# Reading a minibinder interface, swap by swap

A cysteine marks this binding site, lying between a short lysine-proline-glycine stretch of loop and a helix rich in positive charge. The target is a nitrogenase-associated protein from Oceanospirillaceae, possibly a single domain of it, and the binder is a 74-residue miniprotein.

Target sequence: MTAVLHFYEKPGCINNTKQKRILRNCGVELEAHSLLTEQWQKEELRRFFHGRPVAEWFNPSAPAVKEKRIRPAECSADEALDAMLKDPLLIRRPLMKMGDWYSVGFEWERLQQALDIQPQAAEQVAVPQGVEACAHTAE

Starting binder: NMSERELQLLADKLMAAAAKNGVKYRVENGALVFDSDKAEDAFFDLLEAIAKDYGYYDSDSYDAVYDRVVALAQ

Backbone model:
């Protein structure tokens, strides 16, 4: 049977809720976790971002980013992870894990391939405008 | 930004609409917990509809209304 997708969200985020609905309607077995209360180990958190420039690890809508207290383009990987452990709102959402597969952001085409979502299941799901546009920015 | 009075109004309307539609929830660890995925979906559909009726289409407004419901339901 399919493995469980662990989905790390901000409780109350409407886009995260819509993303879960999309995944479940495509037959994905999903377990939701609060990104805000998860006890992250730095090395585990880093795995979600593998292969991406550090600037893309951040939620651009986070207060610290909007207020320019954190400048993602200027962070090293270690600085980014340290900041995210202190302020989880900085973390780009959603974080996703299934077995040894780790990823960040609701990138629908990539998710369909990675999760082996059948084309007909994907065709029957209405993906709201803005959910795709917001997946890279996490709100 | 939503005024304090308007925020309270929208939160009250959302709670009333949830009750009217049989959507049950409780607060655990600073977040709403629902009896089912369908209840959660219904709650957020109501939230979005109510906010849009008052001219709010942004995630910050939705977050604010949600957070007020959490505070009121504790």
């Amino acid at each position: 049977m399919t493995a469980v997708l662990h989905f790390y969200e901000k409780p109350g985020c409407i886009n995260n809720t819509k993303q879960k609905r999309i995944l479940r309607n495509c037959g994905v077995e999903l377990e939701a976790h609060s990104l805000l209360t998860e006890q992250w180990q730095k090395e585990e958190l880093r795995r979600f971002f593998h292969g991406r420039p550090v600037a893309e690890w951040f939620n651009p809508s986070a207060p610290a980013v909007k207020e320019k207290r954190i400048r993602p383009a200027e962070c090293s990987a270690d600085e980014a992870l340290d900041a995210m452990l202190k302020d989880p709102l900085l973390i780009r959402r959603p974080l996703m894990k299934m077995g040894d597969w780790y990823s960040v952001g609701f990138e629908w085409e990539r998710l369909q391939q990675a999760l082996d979502i059948q084309p007909q299941a994907a065709e029957q799901v209405a993906v709201p405008q803005g959910v795709e546009a917001c997946a890279h920015t996490a709100e | 930004n939503m005024s304090e009075r308007e925020l309270q109004l929208l939160a009250d309307k959302l709670m009333a609409a949830a009750a009217k539609n049989g959507v049950k929830y409780r607060v655990e660890n600073g977040a709403l917990v629902f009896d089912s995925d369908k209840a959660e979906d219904a709650f957020f559909d109501l939230l979005e509809a109510i906010a849009k009726d008052y001219g709010y289409y942004d995630s910050d407004s939705y977050d604010a209304v949600y957070d007020r419901v959490v505070a009121l339901a504790q």

Nothing here was measured: every structure and every effect on binding comes from a computational prediction.

The target's loop runs through Lys10, Pro11, Gly12 and Cys13, and its helix presents Ile14, Thr17, Lys18, Lys20, Arg21 and Arg24. The binder's second helix (including positions 37 to 48) lies mainly against that helix, while its third (including positions 59 to 67) faces the loop. Swaps are always made in the binder. Each variant is built from and compared with the reference, the best design so far, and its swaps are kept only if it improves on it.

## The lysines and the loop

What happens with E40Q and D63I? The binder's Glu40 forms a salt bridge with the target's Lys20, though it sits near the like-charged Glu9, and Asp63 pairs with the target's Lys10.

Prediction: The effect is strongly negative, and the binder finds no reliable placement. Losing both lysine partners probably outweighs any relief from repulsion by Glu9.

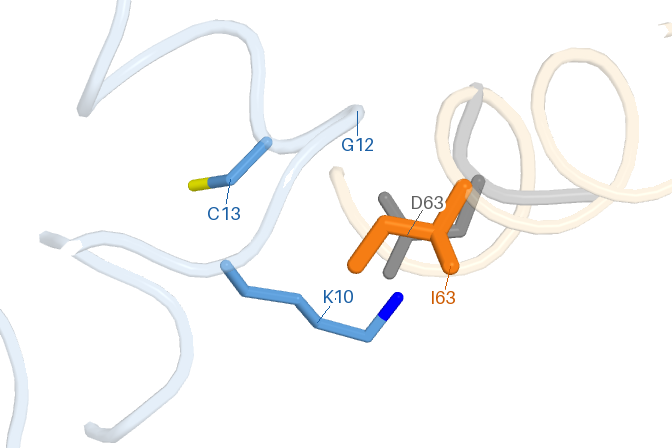
D63I near the target's Lys10, Gly12 and Cys13, with the old side chain gray, the new one orange and target residues blue. These views use one predicted model apiece and draw its polar contacts as dashes; the text goes by what most predictions agree on, which may be fewer bonds.

How do F44P and Y66L fare? The binder's Phe44 rests on the target's Gly12, Ile14 and Thr17, and Tyr66 covers Pro11 and Gly12.

Prediction: The pair is neutral and is not kept. The binder shifts, with Pro44 meeting the same residues and Leu66 touching Lys10 and Gly12. Its Asp67 gains a salt bridge to Lys10 and Asp60 a hydrogen bond to the target's Ser61, while Ala31 leaves Pro11 and Asp37 leaves Arg24. These gains and losses may cancel.

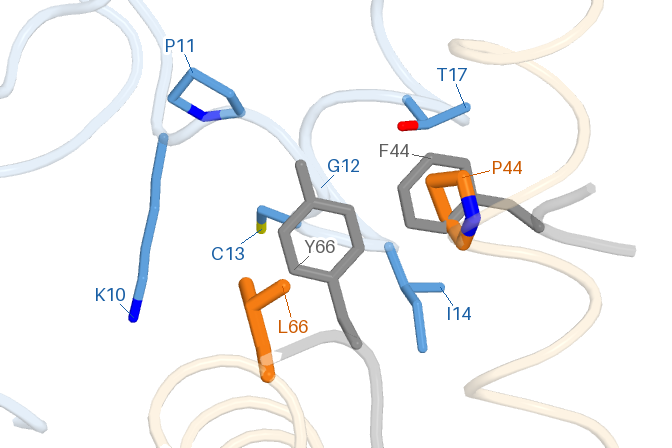
F44P and Y66L beside the target's Lys10 through Ile14 and Thr17.

## The target's basic helix

What follows from E40Y and D45Y? The binder's Glu40 and Asp45 form salt bridges with the target's Lys20 and Arg21, respectively.

Prediction: This variant is highly deleterious, with no dependable binding mode. Tyrosines add bulk without negative charge, likely a poor trade opposite a basic helix.

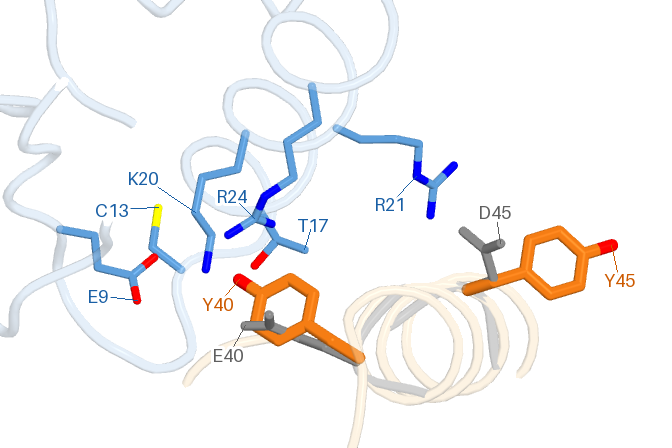
E40Y and D45Y laid onto the reference pose, near the target's Lys20, Arg21 and Arg24.

And if those partners of Lys20 and Arg21 receive E40R and D45T?

Prediction: Again the effect is strongly negative and the placement uncertain. Arginine might suit the target's Glu9, but it would face Lys20 with a like charge, and threonine cannot replace the salt bridge to Arg21.

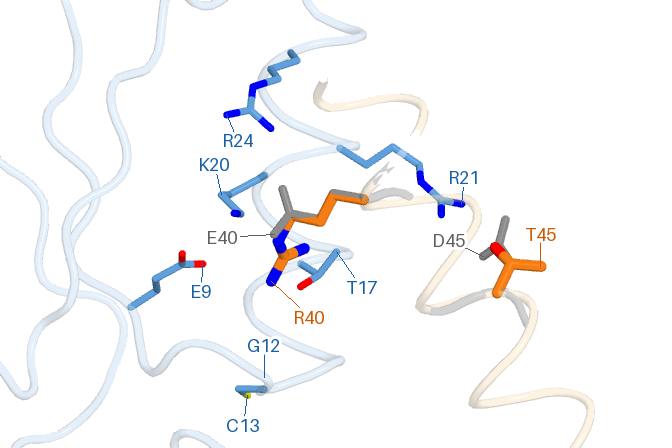
E40R and D45T laid onto the reference pose, near the target's Glu9, Lys20 and Arg21.

What do D41W and S59E bring? The binder's Asp41 lies against the target's Arg21, making a salt bridge and a backbone hydrogen bond. Ser59 only grazes the target's Glu139.

Prediction: The pair is deleterious. Trp41 still touches Arg21 but loses both polar links, and Glu59 merely brushes the target's Asn15 and Ala135. The weaker hold on Arg21 seems the likelier cause.

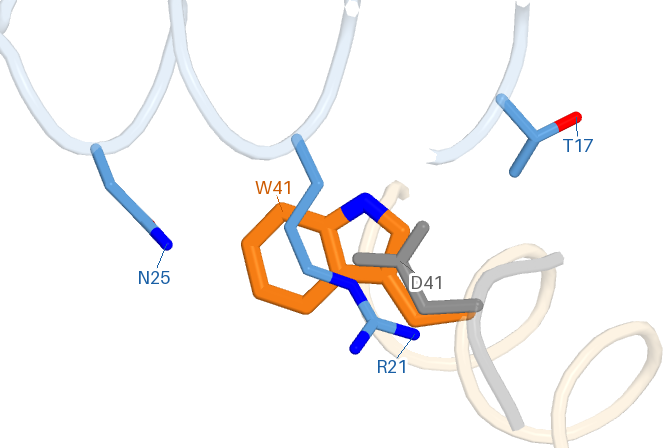
D41W beside the target's Thr17, Arg21 and Asn25.

## Where the loop meets the helix

How does the interface take F44L and Y66P? The binder's Phe44 spans the target's Gly12, Ile14 and Thr17, while Tyr66 lies on Pro11 and Gly12.

Prediction: A large negative effect results, and no clear pose emerges. Both rings over the loop are gone, and proline may distort the third helix. Yet F44P with Y66L also removes both rings and is neutral, so ring loss alone cannot explain this.

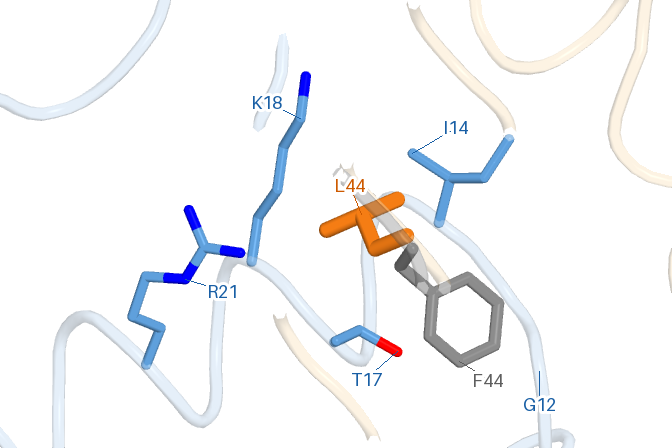
F44L among the target's Gly12, Ile14, Thr17, Lys18 and Arg21.

What about D37E with E40A? The binder's Asp37 leans on the target's Arg24 and forms a salt bridge with it, and Glu40 pairs with Lys20.

Prediction: The variant is strongly deleterious and cannot be placed with confidence. Since D37E preserves the charge, suspicion falls on alanine leaving Lys20 unpartnered.

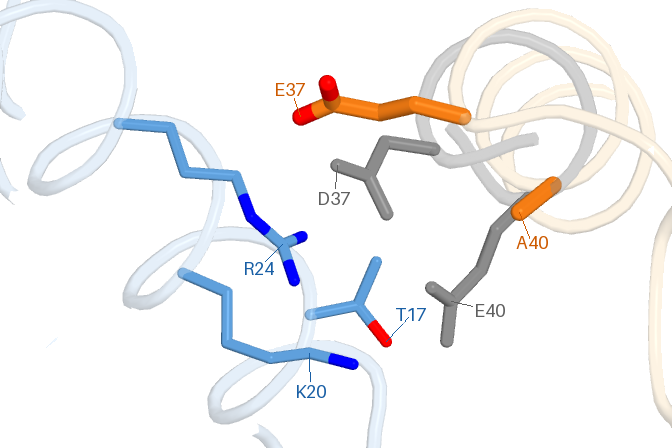
D37E and E40A near the target's Thr17, Lys20 and Arg24.

Where do D41N and F44V lead? The binder's Asp41 engages the target's Arg21, and Phe44 covers Gly12, Ile14 and Thr17.

Prediction: The effect is negative. Asn41 keeps the packing and backbone hydrogen bond with Arg21 but not the salt bridge, and Val44 no longer reaches Gly12. Either loss could contribute.

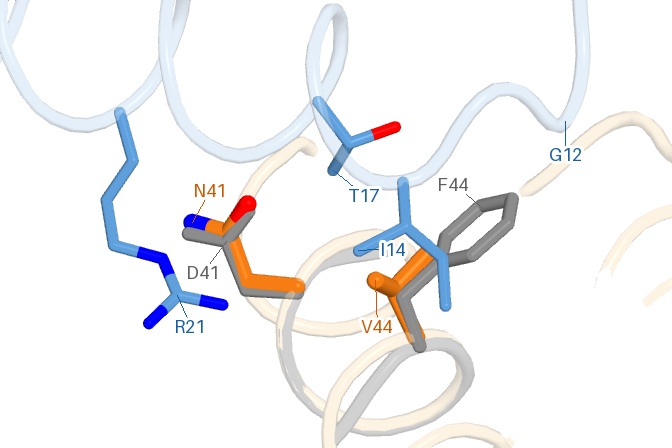
F44V and D41N against the target's Gly12, Ile14, Thr17 and Arg21.

## The binder's third helix and its neighbors

What comes of Y62M and D63E? The binder's Tyr62 touches the target's Ile14, and Asp63 pairs with Lys10.

Prediction: The pair is beneficial, and this variant becomes the reference. Met62 stays on Ile14, although the binder's Glu48 stops packing there. Glu63 keeps the salt bridge and also lies against Gly12 and Cys13. Its extra methylene plausibly lets it serve both lysine and loop, though methionine may share the credit.

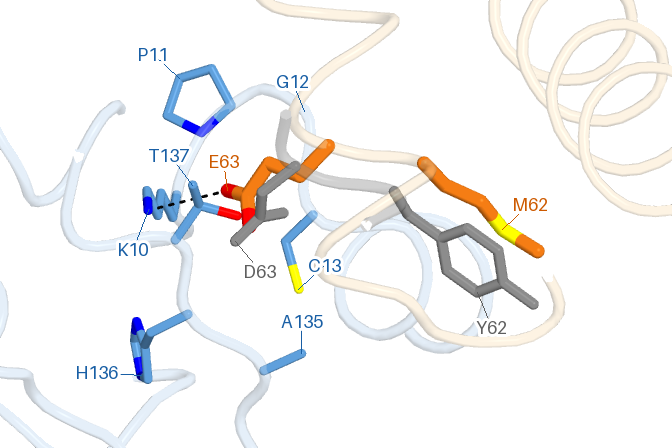
D63E and Y62M near the target's Lys10, Pro11, Gly12 and Cys13.

How does this reference respond to F44L and A64Q? The binder's Phe44 sits on the target's Gly12, Ile14 and Thr17, whereas Ala64 has no lasting contact.

Prediction: The effect is strongly negative. Leu44 touches the same residues, Gln64 stays clear of the target, and the binder's Glu63 slips off Gly12. Such modest contact changes do not explain so large a drop.

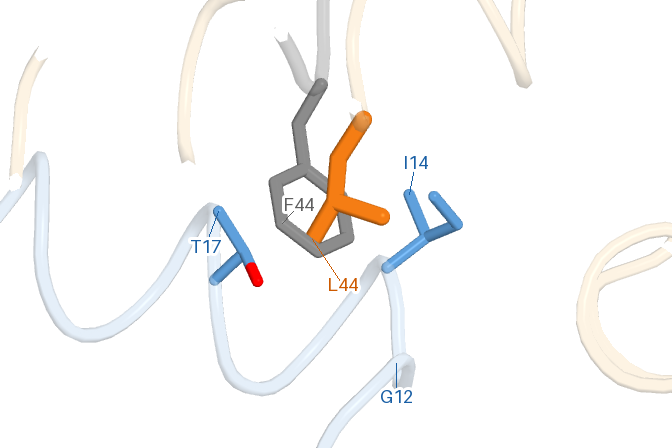
F44L over the target's Gly12, Ile14 and Thr17.

What if F44L comes with D41N? Here the binder changes both its ring over the target's Gly12, Ile14 and Thr17 and an acid paired with Arg21.

Prediction: This combination is highly deleterious, leaving the pose unresolved. Every variant containing Leu44 fares far worse, which suggests a poor fit, although the swap never appears alone.

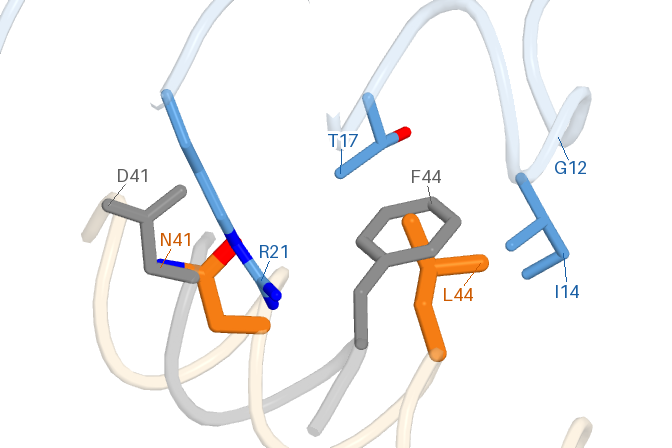
F44L and D41N near the target's Gly12, Ile14, Thr17 and Arg21.

What is the effect of F44K and E63L? The binder's Phe44 covers the target's Gly12, Ile14 and Thr17, and Glu63 pairs with Lys10 while touching Gly12 and Cys13.

Prediction: It is strongly negative, with no trustworthy placement. Lysine brings positive charge to an already basic site, and leucine offers Lys10 no counter-charge, so both are plausible culprits.

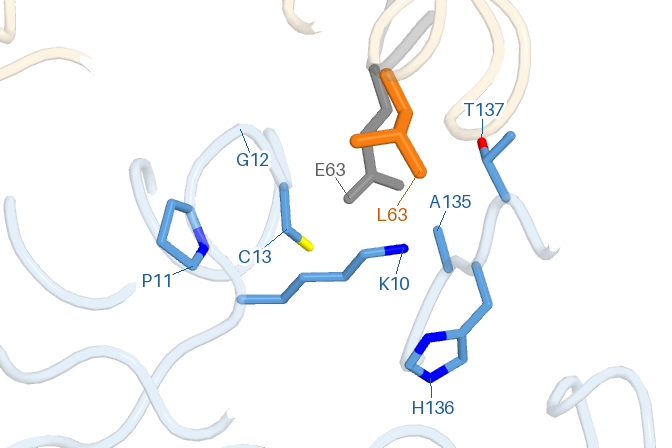
E63L laid onto the reference pose, beside the target's Lys10 through Cys13.

Do F44E and E63Y behave differently? They replace the same ring over the target's Ile14 and the same partner of Lys10.

Prediction: They too are severely deleterious, and the binder has no settled position. Net charge is unchanged, but an acid would now face a largely nonpolar patch while Lys10 goes without. Where the charge sits appears to matter.

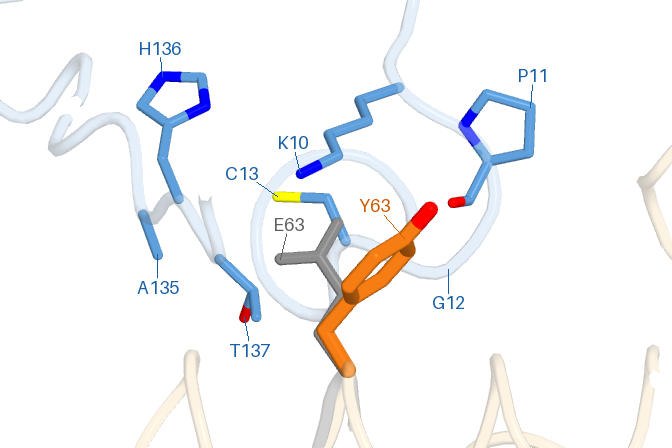
E63Y laid onto the reference pose, beside the target's Lys10 through Cys13.

## The surface around the target's Gly12

How do D37E and F44W play out? The binder's Asp37 pairs with the target's Arg24, and Phe44 lies across Gly12, Ile14 and Thr17.

Prediction: The net effect is negative. Both new side chains keep the old contacts, and the binder's Glu48 returns to Ile14, but Asp41 loses its backbone hydrogen bond with Arg21. The larger side chains may nudge the second helix out of position.

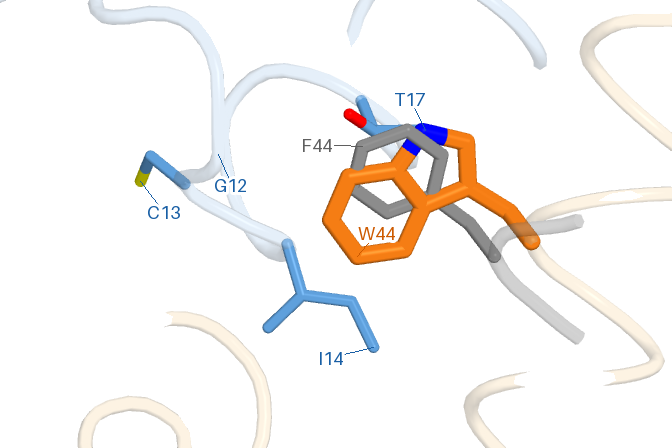
F44W against the target's Gly12, Cys13, Ile14 and Thr17.

What happens with E63V and Y66N? The binder's Glu63 meets the target's Lys10, Gly12 and Cys13, and Tyr66 rests on Pro11 and Gly12.

Prediction: The swaps are strongly deleterious, and no convincing pose remains. Valine cannot pair with Lys10 and asparagine offers proline little nonpolar surface, so the third helix probably loses its hold on the loop.

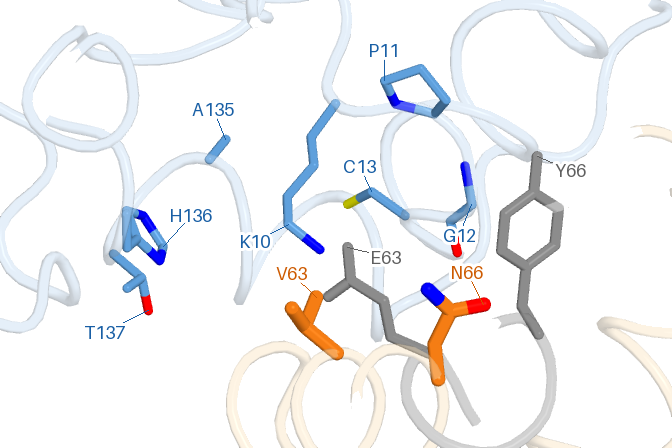
E63V and Y66N near the target's Lys10, Pro11, Gly12 and Cys13.

What do E40V and F44S do? The binder's Glu40 partners the target's Lys20, and Phe44 covers Gly12, Ile14 and Thr17.

Prediction: Their effect is large and negative, with the placement left in doubt. Valine removes the charge, and serine is probably too small and polar for the patch. Every variant that replaces Glu40 loses a reliable pose, though each carries a second swap.

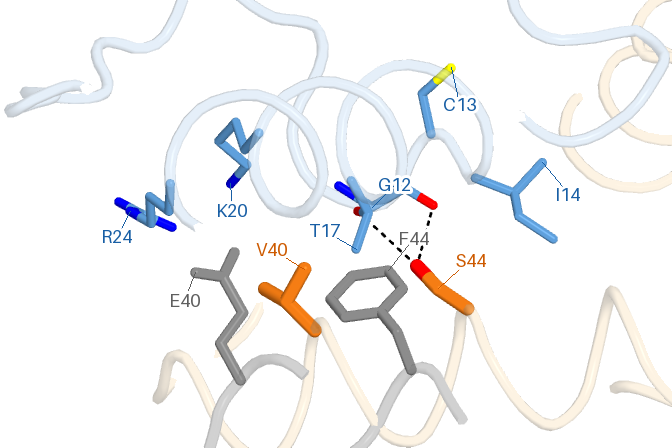
F44S and E40V near the target's Gly12, Ile14, Thr17 and Lys20.

How does the site receive D37H and F44H? The binder's Asp37 forms a salt bridge with the target's Arg24, and Phe44 contacts Gly12, Ile14 and Thr17.

Prediction: The variant is deleterious. His37 touches Arg24 without a salt bridge, and His44 keeps Gly12 and Thr17 but misses Ile14. Histidine seems an incomplete substitute for either an acid or a larger, more hydrophobic ring.

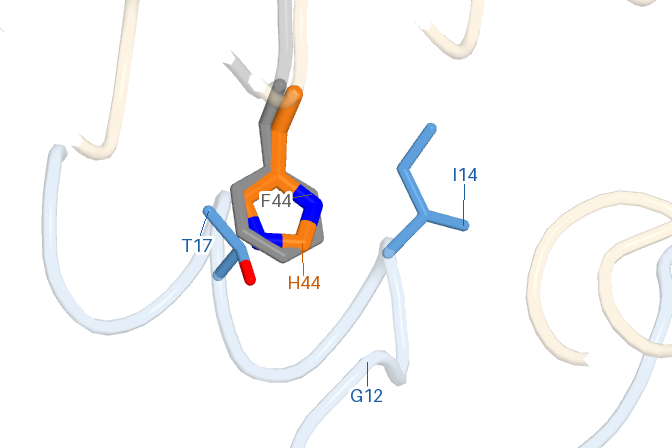
F44H beside the target's Gly12, Ile14 and Thr17.

What results from F44Y and D67Y? The binder's Phe44 lies on the target's Gly12, Ile14 and Thr17, while Asp67 has no persistent contact in the reference.

Prediction: The effect is positive, and both swaps are kept. Tyr44 preserves the packing and adds a hydrogen bond to the backbone of Gly12. Tyr67 settles on Pro11 and hydrogen-bonds to its backbone. Tyrosine likely suits this loop because its ring covers the surface while its hydroxyl reaches exposed main chain, but the gain cannot be assigned to either swap alone.

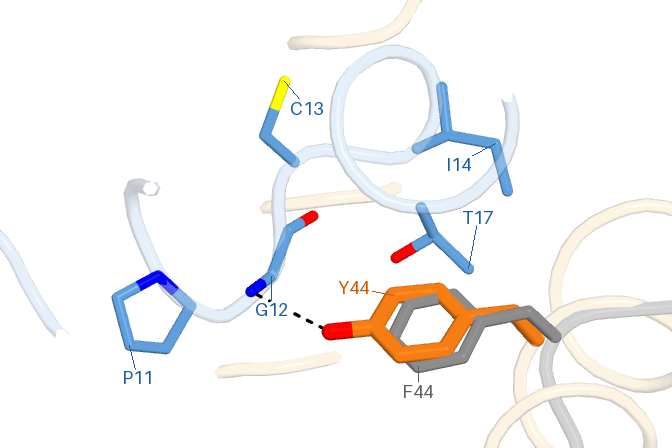
F44Y against the target's Pro11, Gly12, Cys13, Ile14 and Thr17.

## The whole interface

The best design carries F44Y, Y62M, D63E and D67Y. It is predicted to bind far better than the starting design, with a confidently modelled interface.

Final binder: NMSERELQLLADKLMAAAAKNGVKYRVENGALVFDSDKAEDAFYDLLEAIAKDYGYYDSDSMEAVYYRVVALAQ

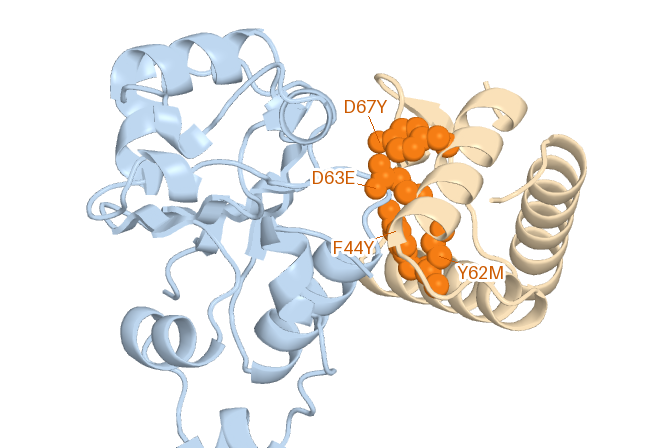
The final complex, with the target pale blue, the binder pale orange and the side chains that differ from the start as orange spheres.

Because swaps come in pairs, the preferences at single positions are inferences. Along the target's basic helix, the predictions favor a row of binder acids: Asp37 for Arg24, Glu40 for Lys20, Asp41 and Asp45 for Arg21, and Glu48, never varied, for Lys18. At the loop they favor Glu63, which pairs with Lys10 and also lies against Gly12.

The target's uncharged surface is best served by tyrosines at binder positions 44 and 67, which combine packing with hydrogen bonds to the loop backbone. Around them, the binder's Tyr66 and Ala31 cover Pro11, and Met62 touches Ile14.

The predictions argue against giving up the acids, especially at 40 and 63, and against proline or asparagine at 66. At 44, they disfavor leucine, valine, serine, histidine, tryptophan and charged residues, while proline breaks even only alongside Leu66 in a shifted pose. Overall, they favor keeping the charge pairs intact while fitting the loop more closely.